Client: How does a nanobody grip a surface where acidic side chains, which are costly to take out of water, lie among small nonpolar patches? That is the problem posed by this DUF7344 domain-containing protein from Halobacteria.

The target: MKELQKISLSLNDSFEALSNSRRRRVILLISRSKEPIPASDLAREIAANENQIDPNQVTGKQRSRVYIALIQSHLGLLDGLGVVEFDERAKLVAETDNTQPLANYIELLRRNCNVERGGT

The starting nanobody: QVQLQESGGGLVQAGGSLRLSCAASGSTFGIDSWGWYRQAPGKQREFVAISGYTLTHYAGSVKGRFTISRDNAKNTVYLQMNSLEPEDTAVYYCNVLREDRQYWGQGTQVTVSA

Computed backbone of the complex, before any changes:
Amino acid sequence: MKELQKISLSLNDSFEALSNSRRRRVILLISRSKEPIPASDLAREIAANENQIDPNQVTGKQRSRVYIALIQSHLGLLDGLGVVEFDERAKLVAETDNTQPLANYIELLRRNCNVERGGT
Amino acid sequence: QVQLQESGGGLVQAGGSLRLSCAASGSTFGIDSWGWYRQAPGKQREFVAISGYTLTHYAGSVKGRFTISRDNAKNTVYLQMNSLEPEDTAVYYCNVLREDRQYWGQGTQVTVSA
């Protein structure tokens, strides 16, 4: 396996993956999981985080808004960059070799950045 | 609405092989993914393998030794377990994801003796 190094993202691809709060949250959630995660579960966790509530308090409306964004945009983008694997028909998301390194960068950046949300 | 029946469990010596089967019946149209989970005595149920439409994923502890496969015509998923070790001893459960709902089988016992 020495002859094939871990897939390295270009700097531009890395910034593209990390430039959206929902995409960053997907990367973190997938990096912490031992198994593929359904897109609906990702949507619930992200909605909980955005609204600062427990996942069991997330309303159907809150979850659906995030779910639509994940299905129509973010998961396909992350899959195309090799950051996660997205099975569009099964609606399952799994890690790749790039997931954990990017999750580590997100954690480092969070510790050094002032604002995760705009001025609230 | 989906009923799952596992089979193929049993007693095997370390280093041996077993093949588990899980047949689905009932409302099987639109199954999104098939999975295998296991639960050892006194432990929480843990993920083993999953097969979606294009995705196949394994737990790290079984990667390279276990293979999930399926026969869509028979609505059946399989788990080929090679190089079995005593720590693989558990009840193995079939899981199906359909329309955001999970369905579980009753489990089949796998016992690996040293």

Consultant: It has to cover the nonpolar parts while leaving the charges either solvated or paired. At the start, binder CDR2 lies along the target strand bearing E85 and D87, and framework residues Y37 and F47 meet the target loop at E35 and P36. Numbering is sequential along each chain, not by an antibody scheme. All structures and binding changes here are computed predictions, not observations.

Client: The first trial is Q102K in CDR3, where the glutamine has no lasting contact with the target. How does predicted binding compare with the start?

Consultant: It is far better, making Q102K the incumbent, our best design so far. The lysine has no lasting contact either, so contacts don't explain the gain. General attraction to the target's acidic groups may contribute.

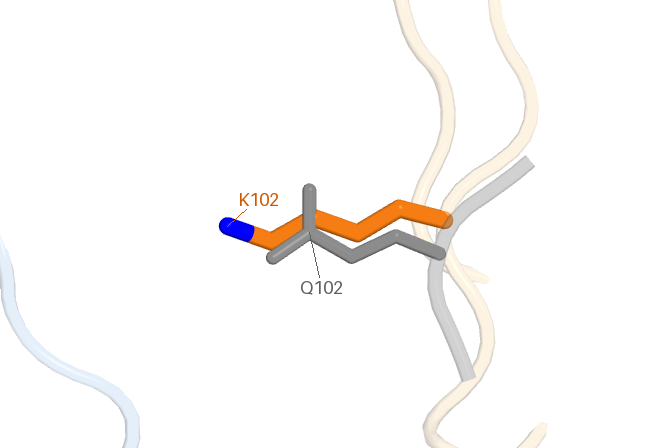
Q102K, with the old side chain gray and the new one orange; target residues, blue in these close-ups, are too distant to be drawn. In every panel, a dashed line is a polar contact in that particular model; the text goes by what most predictions agree on, which may be fewer bonds.

Client: In the incumbent, CDR2's T54 hydrogen-bonds to target D87 through both backbone and side chain. Does T54A leave the target bound more firmly?

Consultant: No, less firmly in the prediction, so threonine stays. Alanine keeps only the backbone bond, suggesting that the hydroxyl is a useful partner for the carboxylate.

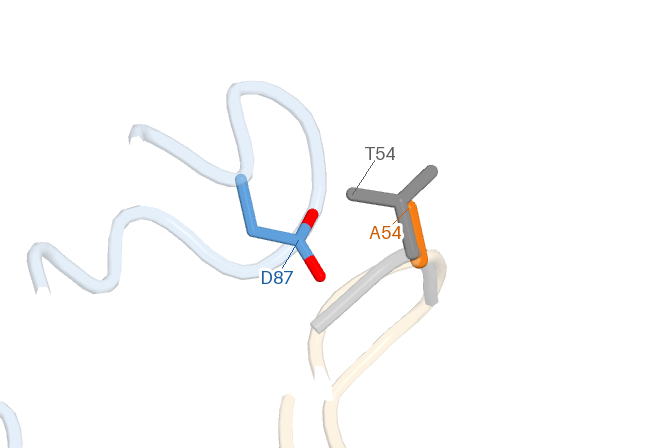
T54A beside target D87.

Client: Neighboring Y53 makes a backbone hydrogen bond to target D87 and rests against R89 and A90. Does Y53F weaken binding?

Consultant: No, predicted binding looks unaffected, and the incumbent stands. Phenylalanine keeps the same contacts, so this hydroxyl seems dispensable.

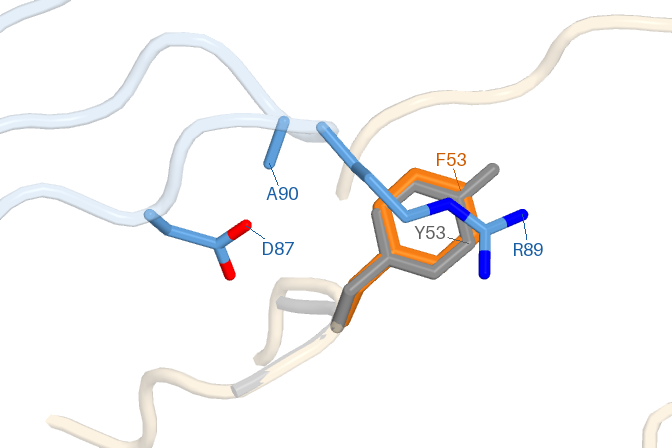
Y53F with target D87, R89 and A90.

Client: G52, also in CDR2, only grazes target D87 and A90. What does G52L do to the strength of the complex?

Consultant: It weakens it greatly in the model and is dropped. The variant has no reliable docked arrangement, so I can only infer that leucine lacks room.

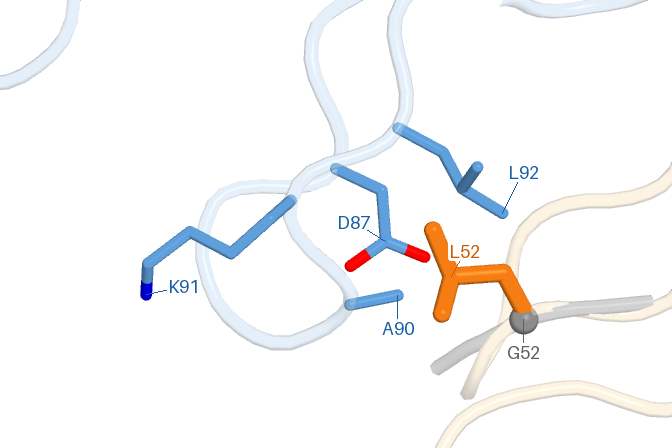
G52L, laid onto the earlier design's pose, with target D87, A90, K91 and L92.

Client: Further along CDR2, H57 lies against target P36 and A94. Is the H57Y variant worse at binding than the incumbent?

Consultant: No, it is predicted to be better and becomes the incumbent. Tyrosine keeps those contacts and hydrogen-bonds to target E95, while binder D100 comes to touch target S40. The longer side chain probably suits a nonpolar patch with an acid at its edge: the ring covers one and the hydroxyl reaches the other.

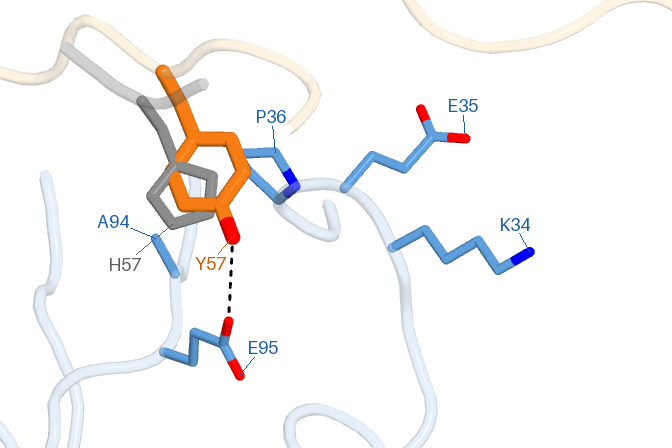
H57Y with target K34, E35, P36, A94 and E95.

Client: S33 in CDR1 just brushes target L92. Following S33F, how does binding compare?

Consultant: The model has it binding worse, so serine stays. The ring does settle against target P38 and L92, and binder D100 trades its contact with target S40 for a salt bridge to R63. These contacts don't explain the loss, though the bulk may shift the binder unfavorably.

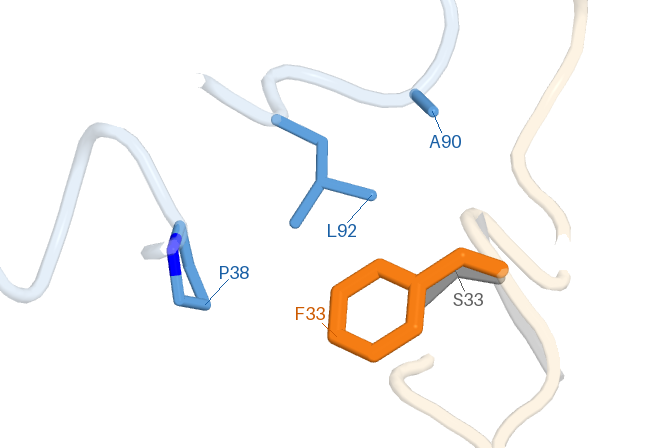
S33F with target P38, A90 and L92.

Client: Next door, D32 sits against target A90. I'm curious whether D32Q gives a firmer hold.

Consultant: Yes, a firmer one is predicted, and the swap joins the incumbent. Glutamine still touches A90 and now hydrogen-bonds to its backbone, although binder D100 loses a hydrogen bond to target S40. An amide can donate to a backbone carbonyl, which a carboxylate cannot, and shedding negative charge may help too.

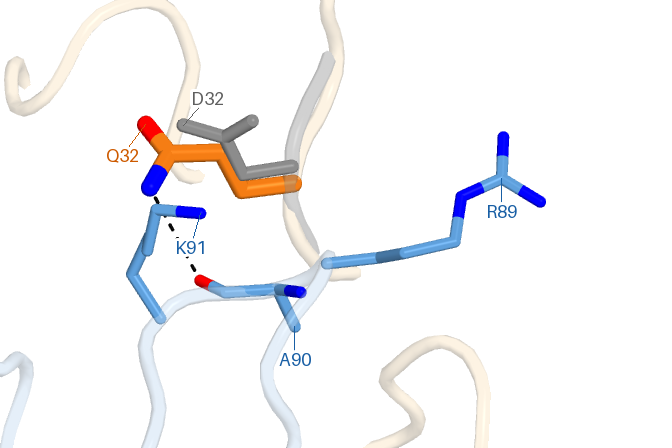
D32Q with target R89, A90 and K91.

Client: In this incumbent, T54 still holds target D87 by backbone and side chain. Does T54A weaken binding here?

Consultant: Yes, the prediction says it does, and threonine is kept. Again only the backbone bond survives, which strengthens the case for the hydroxyl.

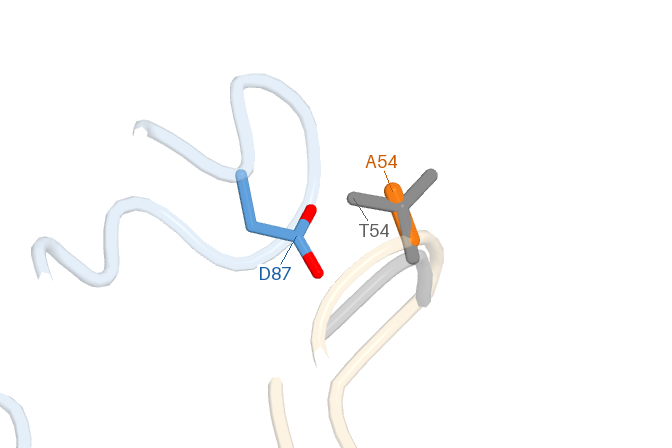
T54A beside target D87.

Client: Binder Y57 touches target P36, A94 and E95, hydrogen-bonding to the last. What does Y57D do to the complex?

Consultant: It sharply weakens predicted binding and is discarded. No convincing binding mode emerges. Aspartate probably fails to cover the patch as histidine and tyrosine do, while bringing a like charge toward E95.

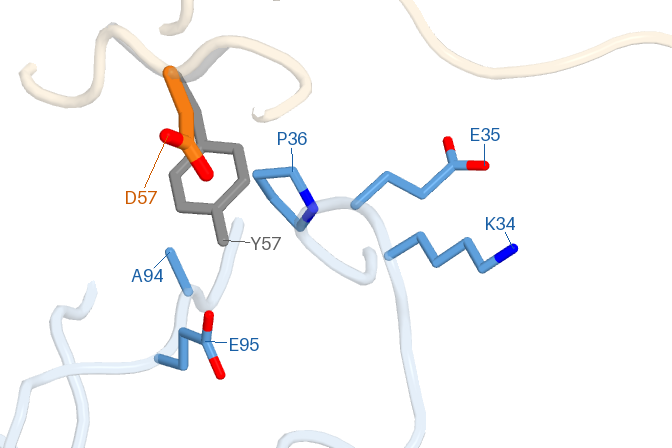
Y57D, laid onto the earlier design's pose, with target K34, E35, P36, A94 and E95.

Client: By now, binder K102 forms a salt bridge with target D41. Is K102P a worse binder than the incumbent?

Consultant: Yes, far worse by computation, so lysine stays. Proline makes no persistent target contact. Losing the positive charge is a likely cause, consistent with glutamine's poorer showing, but proline may also distort CDR3.

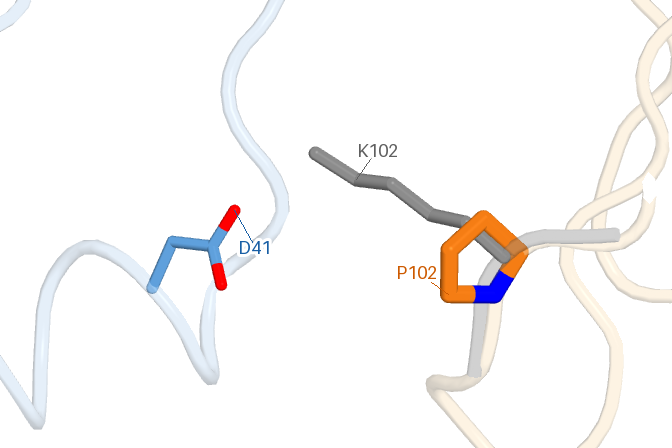
K102P with target D41.

Client: Back at T54, with its backbone and side-chain bonds to target D87, how does T54S compare?

Consultant: It is expected to bind comparably, leaving the incumbent unchanged. Serine keeps both kinds of bond. Taken with alanine, this points to the hydroxyl as the useful part and threonine's methyl as optional.

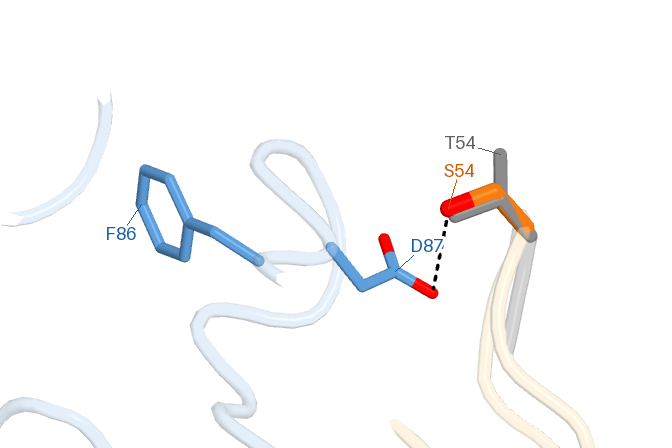
T54S with target F86 and D87.

Client: L55 in CDR2 nestles among target P36, E85, D87, L92 and A94, with a backbone hydrogen bond to D87. Does L55I bind more firmly?

Consultant: No, about as firmly in the model, and leucine remains. Isoleucine gives up P36 and A94 but keeps the rest, backbone bond included. A similarly sized aliphatic side chain apparently fills the space well enough.

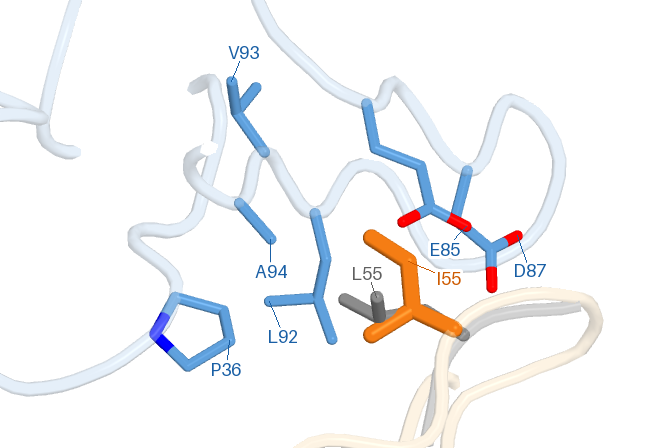
L55I with target P36, E85, D87, L92, V93 and A94.

Client: Does L55Y, replacing that same nestled leucine, weaken binding?

Consultant: Yes, predicted binding falls, and the swap is set aside. Tyrosine keeps the backbone bond and lies along target E85, F86 and D87, away from P36, L92 and A94. Binder T54 still touches D87 but loses its side-chain bond, binder I50 leaves target L92, and binder Y57 loses its bond to target E95. The ring seems too large to fit without disturbing its neighbors.

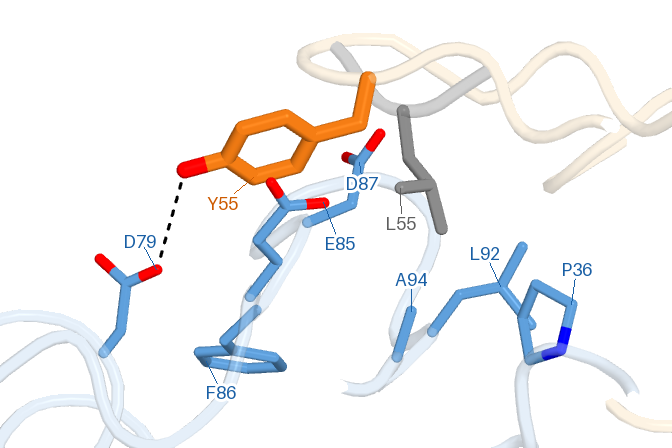
L55Y with target P36, D79, E85, F86, D87, L92 and A94.

Client: In CDR3, L97 leans on target P38. What does L97I do to the strength of the complex?

Consultant: Nothing notable is predicted, so the incumbent holds. Isoleucine only skims target P38 and L92, suggesting that close packing here is not critical.

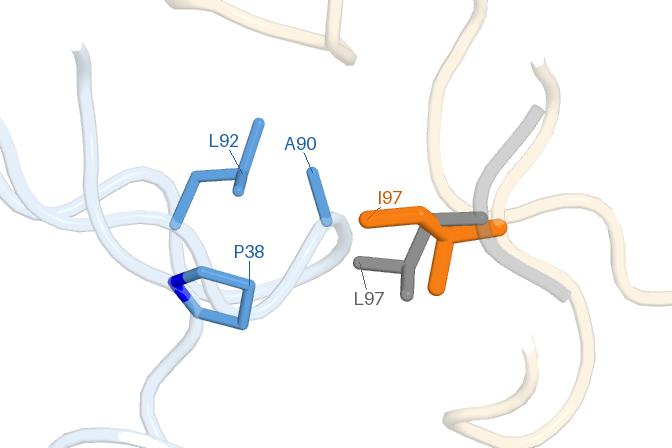
L97I with target P38, A90 and L92.

Client: Take L55 again, in its hollow between target P36, L92, A94 and the acidic strand. Is L55D worse than the incumbent?

Consultant: Yes, it is modelled as far worse and is not kept. Its placement on the target is uncertain. Presumably a carboxylate is costly to bury against nonpolar residues, especially beside target E85 and D87.

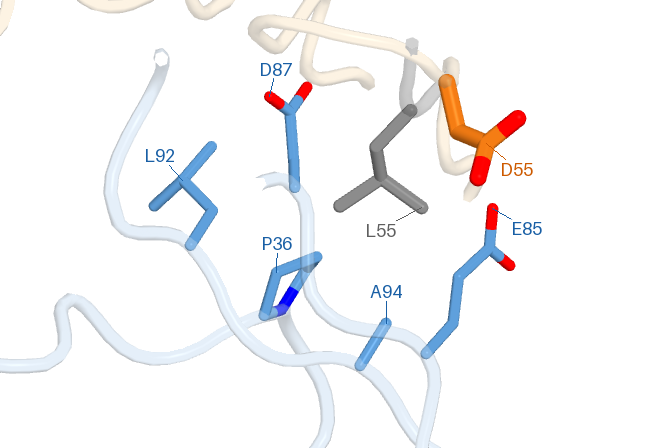
L55D, laid onto the earlier design's pose, with target P36, E85, D87, L92 and A94.

Client: Binder G52 now lightly touches target D87, A90 and L92. How does G52L compare on this background?

Consultant: It is predicted to bind far worse, and glycine stays. This time leucine does press against those residues, but binder I50 loses target L92, and binder L55 loses both P36 and L92. The side chain seems to wedge the surfaces apart.

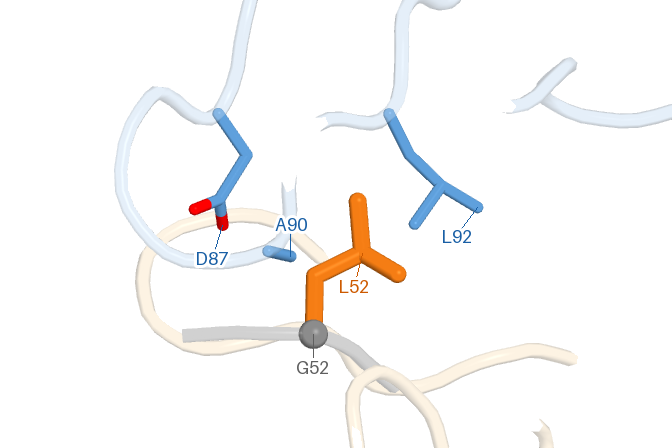
G52L with target D87, A90 and L92.

Client: Does G52R, at that same lightly touching glycine, hold the target more firmly?

Consultant: No, far less firmly by prediction, so it is dropped. The model finds no dependable arrangement. Even with target D87 nearby, opposite charge does not appear to make up for bulk, which fits the leucine results.

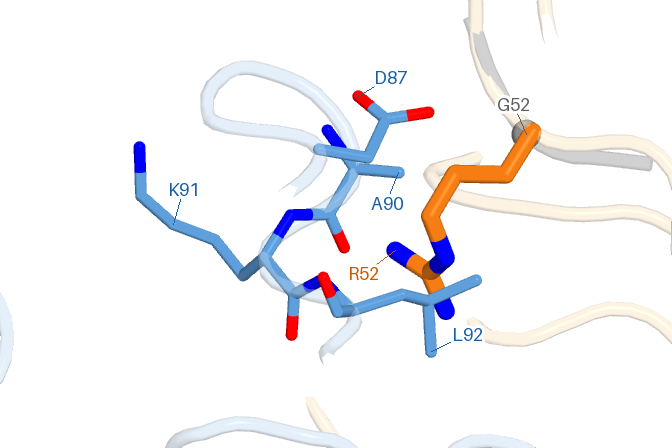
G52R, laid onto the earlier design's pose, with target D87, A90, K91 and L92.

Client: Which design comes out best overall?

Consultant: The one carrying D32Q, H57Y and Q102K. It is predicted to bind far better than the start, with a confidently modelled interface.

Its sequence: QVQLQESGGGLVQAGGSLRLSCAASGSTFGIQSWGWYRQAPGKQREFVAISGYTLTYYAGSVKGRFTISRDNAKNTVYLQMNSLEPEDTAVYYCNVLREDRKYWGQGTQVTVSA

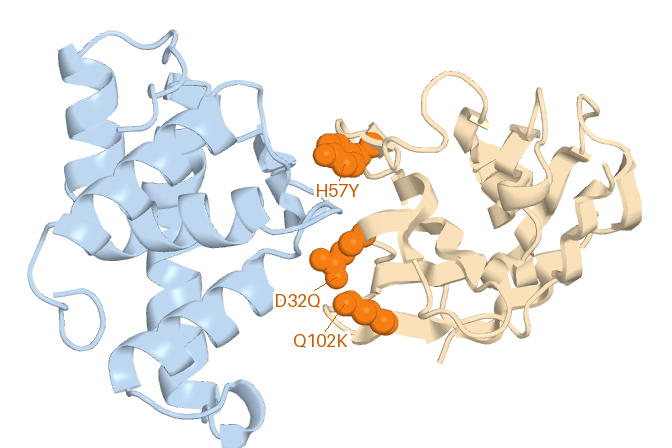
The final complex, with the target pale blue, the binder pale orange and the side chains that differ from the start as orange spheres.

Client: So what does this target want from a binder?

Consultant: The predictions favor a close-fitting CDR2, whose backbone at 53 to 55 hydrogen-bonds to target D87. They favor glycine at 52, a hydroxyl at 54 and leucine or isoleucine at 55, while either tyrosine or phenylalanine serves at 53. Tyrosine at 57 covers target P36 and A94 and reaches E95.

Around that core, they favor glutamine at binder 32 for the backbone of target A90, and lysine at 102 near target D41. Binder Y37, F47 and I50 cover target E35, P36 and L92, though no trial tests them, and 97 accepts leucine or isoleucine.

They disfavor bulk at binder 52, large rings at 33 and 55, alanine at 54, proline at 102, and aspartate at 55 or 57, where it would face nonpolar surface bordered by the target's own acids.